Reshaping an antibody Fv against a transcriptional activator

The starting design is an antibody Fv that sits across a largely helical surface of its target, a transcriptional activator. Every structure and binding outcome described here is computed, and none comes from a measurement.

Target sequence: MKLSKKDYDLLDKELMQFKDIDKSIATRQMELMSKDGINFITYRTNGLLNHPDMIVEKWSDDLILRNMDIFKETVQKLIEEMDNEQKEIFSLHWLNHQYSWEEVMFYINCSKSSIYRKRKAILKIYAKLKGWH

Starting design: VH: DVQLQESGPSLVKPSQTLSLTCSVTGDSIARGAWSWIRKFPGNRLEYMGYVDSEDNIYYNPSLKSRISITRDTSKNQYYLDLNSVTTEDTATYYCANFSGVYWGQGTLVTVSA VL: DIVLTQSPATLSVTPGNSVSLSCRASQSVEILLHWYQQKSHESPRLLIKAGSTLLSGIPSRFSGSGSGTDFTLSINSVETEDFGMYFCQQTFEYPPTFGGGTKLEIK

The predicted pose of the binder on its target:
Amino acid sequence: MKLSKKDYDLLDKELMQFKDIDKSIATRQMELMSKDGINFITYRTNGLLNHPDMIVEKWSDDLILRNMDIFKETVQKLIEEMDNEQKEIFSLHWLNHQYSWEEVMFYINCSKSSIYRKRKAILKIYAKLKGWH
Amino acid sequence: DVQLQESGPSLVKPSQTLSLTCSVTGDSIARGAWSWIRKFPGNRLEYMGYVDSEDNIYYNPSLKSRISITRDTSKNQYYLDLNSVTTEDTATYYCANFSGVYWGQGTLVTVSA
Amino acid sequence: DIVLTQSPATLSVTPGNSVSLSCRASQSVEILLHWYQQKSHESPRLLIKAGSTLLSGIPSRFSGSGSGTDFTLSINSVETEDFGMYFCQQTFEYPPTFGGGTKLEIK
Repeated sequence: MKLSKKDYDLLDKELMQFKDIDKSIATRQMELMSKDGINFITYRTNGLLNHPDMIVEKWSDDLILRNMDIFKETVQKLIEEMDNEQKEIFSLHWLNHQYSWEEVMFYINCSKSSIYRKRKAILKIYAKLKGWH
Repeated sequence: DVQLQESGPSLVKPSQTLSLTCSVTGDSIARGAWSWIRKFPGNRLEYMGYVDSEDNIYYNPSLKSRISITRDTSKNQYYLDLNSVTTEDTATYYCANFSGVYWGQGTLVTVSA
Repeated sequence: DIVLTQSPATLSVTPGNSVSLSCRASQSVEILLHWYQQKSHESPRLLIKAGSTLLSGIPSRFSGSGSGTDFTLSINSVETEDFGMYFCQQTFEYPPTFGGGTKLEIK
């Protein structure tokens, strides 16, 4: 698999969104419920207009939610394929705190060229899982 | 190989500023990030903050208004200033690199009238 | 702040026996949990980083396991030089925080 610098930078930027993915999904679900006039505070159905199956059908039909779910599942598979050092790098740079690459380099205790090779290795796995060749 | 050593006063009066120096040999502080950690009586460790190669800083919010971490690359030293100390600041102070692989030996600072 | 709870507070062991030390986080820290040893009058010494990665020069009788909220440091066949304090630290979220420590002492 041969990836350009732009490809690596794109994949890198996508992974930066993973830390907030659950919040993004919840926000979109709330948006879909608001558009249909569903009242979160209280609603009682007459059995036909606000049926729970209608809510589930709306979510499963929404392309934005489906893409978020695919992204989340893809990154979960990435985490499963990584070795311990790659997980450490992923957690430092892409997860909660998003350490700079200089900080990660010193945390891992490796050279600048080494950390960029390790970054590429992780991004290649992610590209493969996305179906890139 | 890489060595860190703390220096400064062992006794500081309440309300004064605690000032410590970390001298680094075997590596350059112009690269990486460099931390201060303290250990209170009773074995409680507290991460105080760091300074990095671009002079970006992090300070623990519990200390934010009182702490300053600076560096002097020409001397290969970095510094801790902690303002308005109280007896609760009595601790052993350590300098360490960001990864925690290299630590100084620690210096006990007592805050007492 | 993420609270790390270490147990037991004190662990008495006869040299040659094996022990396990526990560190529990108040929320997930993924694998960003590290173990330090501190002997009397010494600075902390990093033993294990990122849950299970043994630092260069650390004896292989030390091992770490766990992820998320529950972590274990294991010492197989404790030696006399192993007695002292053990601390866990998380670096998942600022401020980095430490556990209260486990004292490993001779039985």

Numbering runs sequentially along each chain rather than by an antibody scheme, and binder residues are marked VH or VL. The VL loops cover the target from Asn84 to Tyr99, with VL Lys49 forming a salt bridge to target Glu88 and VL His34 reaching over to hydrogen-bond with target Tyr107. The VH loops meet the target's acidic Glu102 and Glu103 and its aromatic Tyr99 and Tyr107. Each design is made from the best one so far, called the parent, and compared with it.

The first design combines VL L32M and VL F92H. VL Leu32 rests against target Glu88, Ser91 and Leu92, and VL Phe92 against target Leu95 and Asn96. As far as predicted binding goes, the pair is detrimental. The model cannot place this variant reliably, so its contacts are unknown. A more flexible chain or a more polar ring may loosen the packing, but either swap could be responsible. Both are dropped.

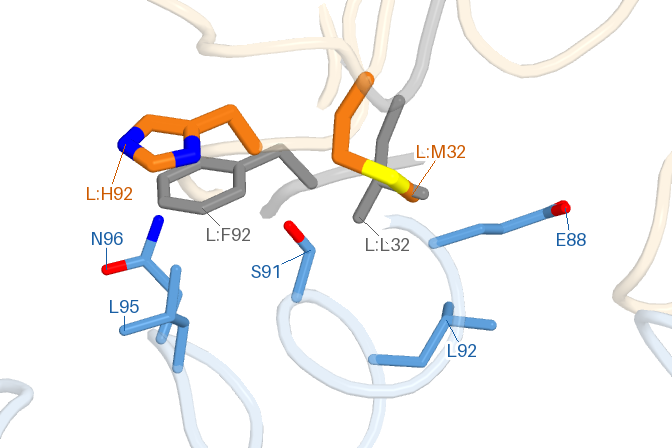
VL L32M and F92H are shown with old side chains in gray, new ones in orange, and target Glu88, Ser91, Leu92, Leu95 and Asn96 in blue. Dashes in these pictures mark polar contacts in a single prediction; the text follows the consensus of the predictions, so the two can differ.

VH Y50A trims a CDR-H2 tyrosine that hydrogen-bonds to target Glu103. With this swap, the binder is predicted to grip the target worse, and the parent stays. No dependable pose emerges, but alanine has neither the reach nor the hydroxyl for that bond, which probably explains the loss.

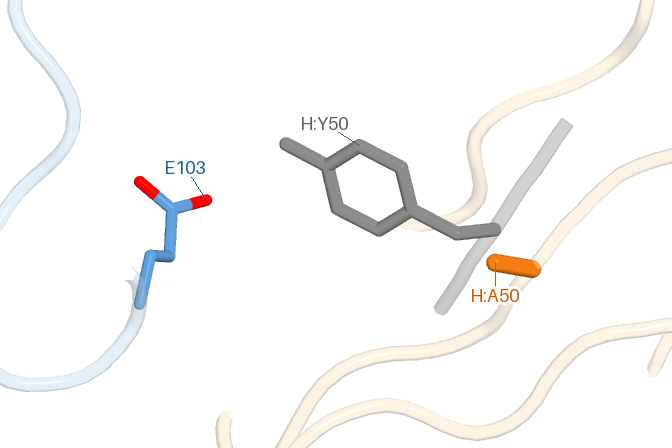
VH Y50A is shown beside target Glu103.

The binder is next changed by VH R31E and VL F92Y. VH Arg31 has no steady target contact, while VL Phe92 lies on target Leu95 and Asn96. What follows for modelled binding is impairment, and neither swap is kept. The pose is uncertain. Extra negative charge may suit the acidic surface poorly, or the added hydroxyl may disturb the ring's fit.

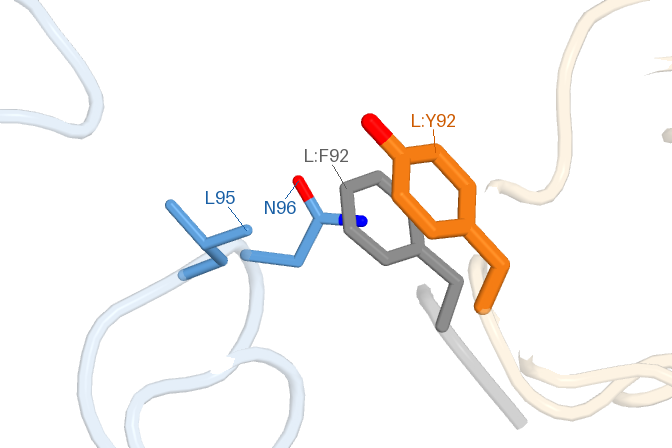
VL F92Y is shown with target Leu95 and Asn96.

VH F98Y adds a hydroxyl to the CDR-H3 ring that nestles against target Tyr99 and Tyr107. For predicted binding, the swap is detrimental, so phenylalanine stays. With no trustworthy pose, we can only infer that this aromatic cluster has little room for another polar group.

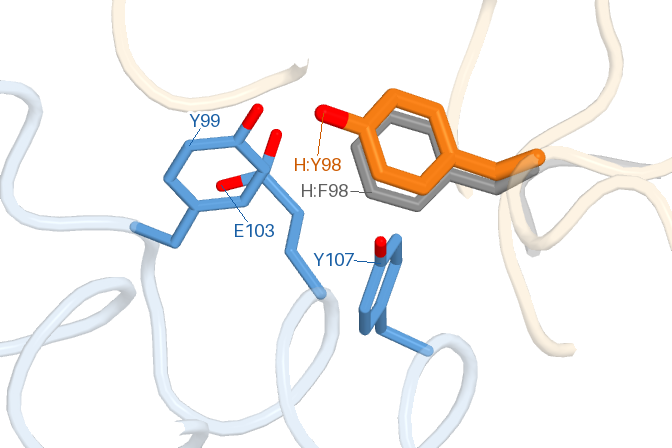
VH F98Y is overlaid on the parent's pose near target Tyr99, Glu103 and Tyr107.

VH E54N neutralizes a CDR-H2 glutamate lying close to the like-charged target Glu102. The resulting binder is expected to hold the target less well and is set aside. Its placement is unresolved, and the parent's contacts do not explain the result, since removing a repulsion would ordinarily help.

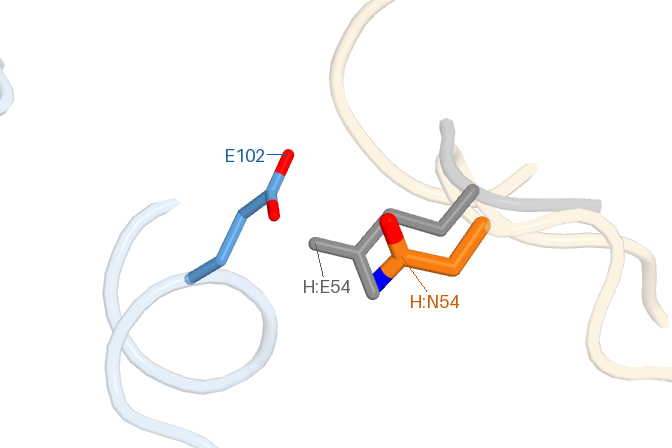
VH E54N is shown beside target Glu102.

VH F98L and VL L32R alter two packing residues, the first touching target Tyr99 and Tyr107 and the second target Glu88, Ser91 and Leu92. The computed result is impaired binding with no settled pose, and the parent stands. Losing the aromatic ring, crowding a charge into the leucine's site, or both could be the cause.

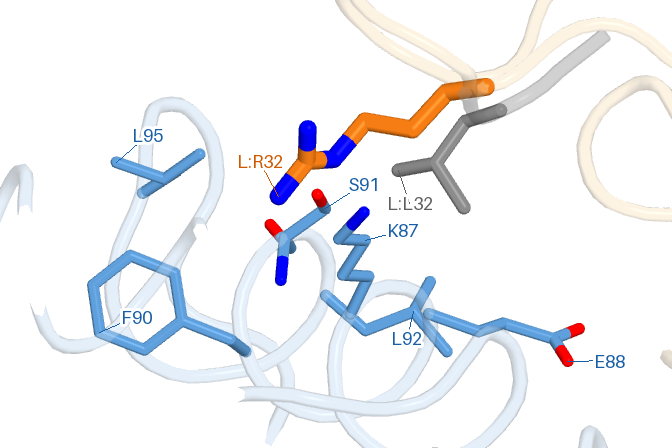
VL L32R is overlaid on the parent's pose among target Lys87, Glu88, Ser91 and Leu92.

VL I31T changes a CDR-L1 residue that leans on target Lys87 and Glu88. As far as modelled binding goes, it is detrimental and is dropped. The new contacts cannot be read reliably, but the smaller, more polar threonine probably covers the carbon stems of those side chains less well.

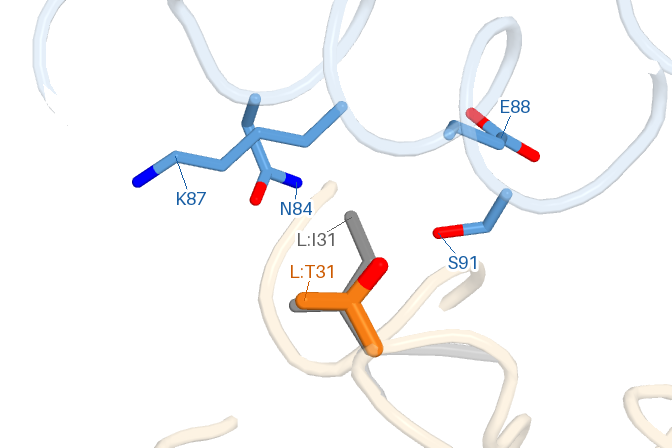
VL I31T is overlaid on the parent's pose near target Asn84, Lys87, Glu88 and Ser91.

The next design pairs VH S53T with VL E30W. VH Ser53 hydrogen-bonds to target Glu102, and VL Glu30 touches target Leu95. With these swaps, the binder is predicted to grip better, and it becomes the parent. VH Thr53 keeps the hydrogen bond and adds packing against target Phe106, while VL Trp30 spreads over target Ile79, Lys87, Phe90, Ser91 and Leu95. Both plausibly bury more nonpolar surface, though their contributions cannot be separated.

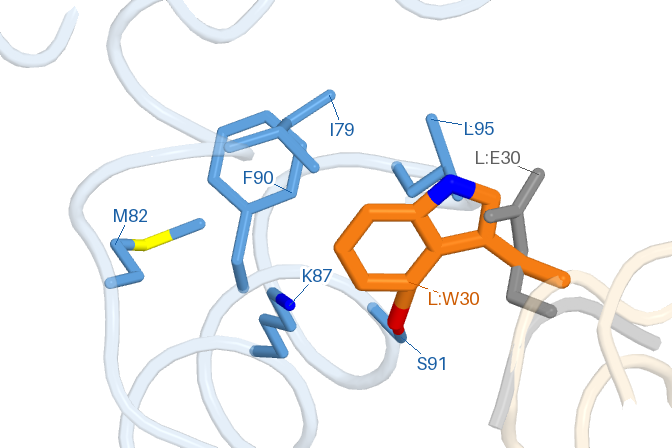
VL E30W is shown with target Ile79, Met82, Lys87, Phe90, Ser91 and Leu95.

VL I31T is now applied to this parent, where the isoleucine still lies against target Lys87 and Glu88. What follows for predicted binding is a large impairment, again without a clear pose. Isoleucine stays, and losses in two backgrounds suggest that its nonpolar bulk matters.

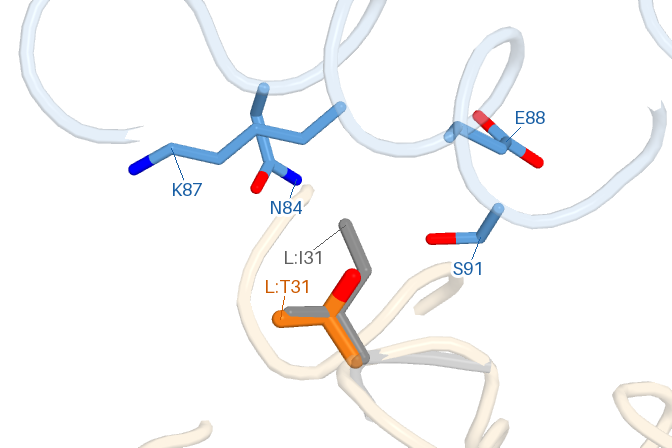
VL I31T is laid onto the parent's pose beside target Asn84, Lys87, Glu88 and Ser91.

VL S52A removes the hydroxyl from a CDR-L2 serine that only grazes target Asn84. In terms of computed binding, the swap is neutral and is not carried forward. The alanine makes no steady contact, and VL Trp30 loses touch with target Phe90, so neither interaction seems to contribute much.

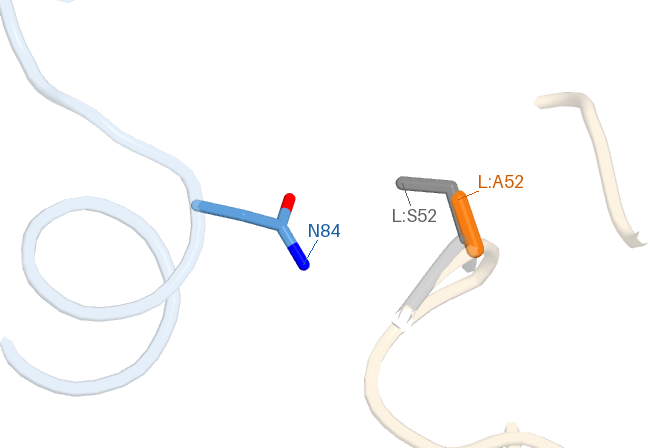
VL S52A is shown near target Asn84.

VL L32F puts an aromatic ring where leucine meets target Glu88, Ser91 and Leu92. With it, the binder is predicted to grip far worse, and the parent is retained. No reliable pose is found, but the ring may be too bulky to sit against the helix. This design isolates the position, which the methionine and arginine designs do not.

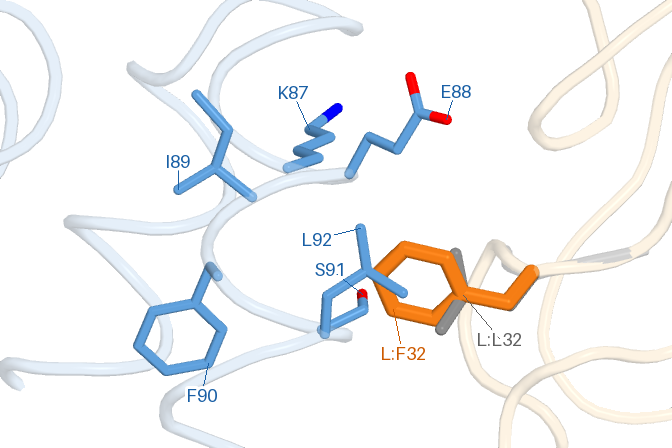
VL L32F is overlaid on the parent's pose beside the target stretch from Lys87 to Leu92.

VH A33I enlarges a CDR-H1 alanine that touches target Phe106. What follows for modelled binding is enhancement, giving a new parent. VH Ile33 contacts both target Glu103 and Phe106. VH Tyr50 and VH Phe98 also gain packing against target Glu103, and VH Thr53 against target Glu102, although VL Tyr94 leaves target Tyr99. The larger side chain probably fills a gap and helps its neighbours settle.

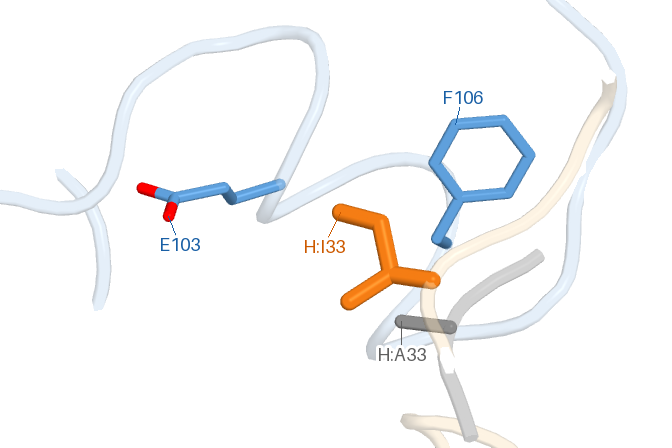
VH A33I is shown with target Glu103 and Phe106.

VH R31N and VH G100K come together. In this parent VH Arg31 just brushes target Phe106, and VH Gly100 has no consistent target contact. For predicted binding the pair is beneficial, and both swaps are carried forward. VH Asn31 still only brushes the ring, VH Lys100 finds no steady partner, and VH Tyr50 loses its packing against target Glu103. These contacts do not explain the gain.

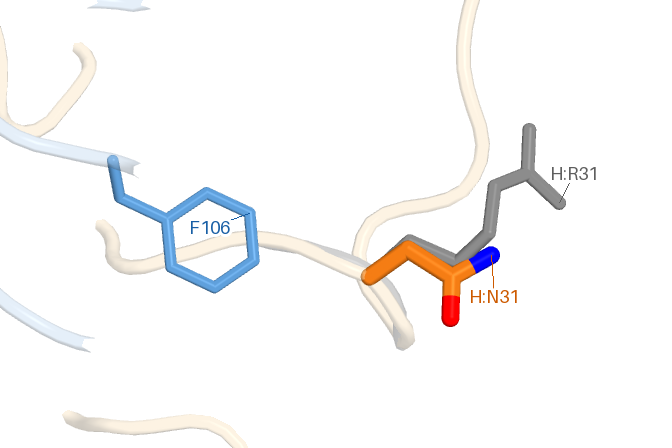
VH R31N is shown beside target Phe106.

VH I33L and VH Y50K change the isoleucine lying on target Glu103 and Phe106 and the tyrosine hydrogen-bonded to that same glutamate. With both, the binder is expected to grip worse, so the parent stays. VH Leu33 keeps the same partners, and VH Lys50 forms a salt bridge with target Glu103. The bridge may not repay the loss of the tyrosine ring, or leucine may fit less snugly.

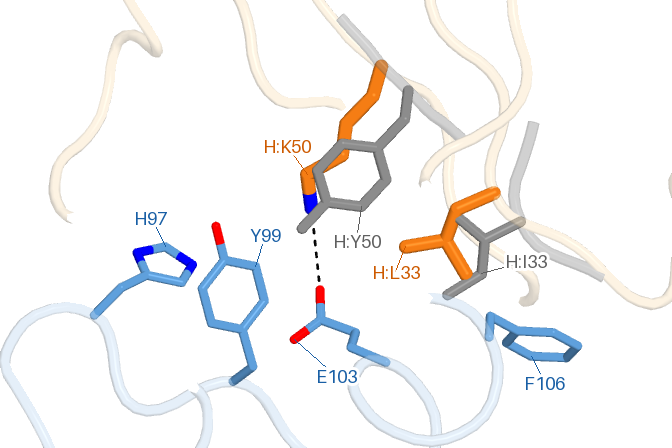
VH I33L and Y50K are shown with target His97, Tyr99, Glu103 and Phe106.

VL Y94K replaces a CDR-L3 tyrosine that now rests on target His97. The predicted effect is enhanced binding, and the swap is kept. VL Lys94 forms a salt bridge with target Glu103, lies along target Tyr99, and makes hydrogen bonds with target Gln98 that involve the backbone of each. The VL Thr91 backbone also regains a hydrogen bond to target Tyr99. These gains apparently outweigh VH Asp52 approaching the like-charged target Glu102 and VL Trp30 losing target Lys87, Phe90 and Ser91.

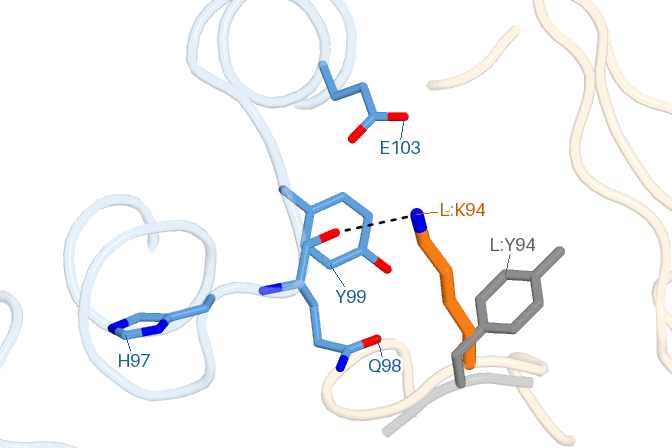
VL Y94K is shown with target His97, Gln98, Tyr99 and Glu103.

The best design overall carries VH R31N, A33I, S53T and G100K together with VL E30W and Y94K. It is predicted to bind far better than the start, and its interface is modelled with confidence.

Final design: VH: DVQLQESGPSLVKPSQTLSLTCSVTGDSIANGIWSWIRKFPGNRLEYMGYVDTEDNIYYNPSLKSRISITRDTSKNQYYLDLNSVTTEDTATYYCANFSKVYWGQGTLVTVSA VL: DIVLTQSPATLSVTPGNSVSLSCRASQSVWILLHWYQQKSHESPRLLIKAGSTLLSGIPSRFSGSGSGTDFTLSINSVETEDFGMYFCQQTFEKPPTFGGGTKLEIK

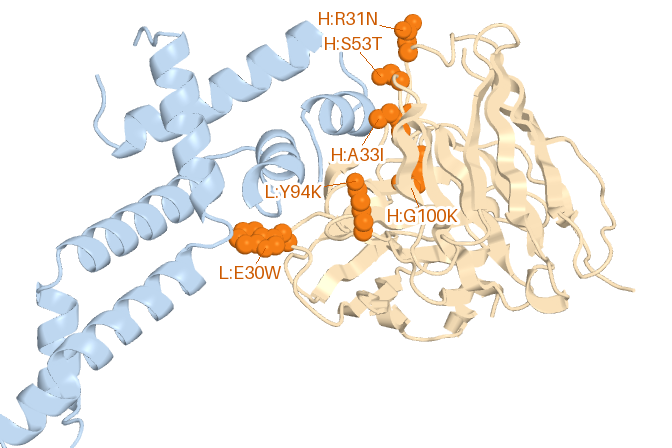
The final complex shows the target in pale blue, the binder in pale orange, and side chains that differ from the start as orange spheres.

Against this target, the predictions favor aliphatic side chains at VL Ile31 and VL Leu32 on the helix around target Glu88, and phenylalanine at VH 98 against target Tyr99 and Tyr107. Around target Glu103 and Phe106, they favor branched nonpolar bulk at VH Ile33, a hydrogen-bonding ring at VH Tyr50 and a positive charge at VL Lys94. The broad ring of VL Trp30 and the small hydrogen-bonding VH Thr53 are supported only as a pair, as are VH Asn31 and VH Lys100.

The predictions disfavor threonine at VL 31, phenylalanine at VL 32, tyrosine at VH 98, alanine at VH 50 and asparagine at VH 54. They also lean toward keeping VL Phe92, though it is only ever changed alongside another residue. Overall, they favor preserving the closely packed core and adding contacts around it.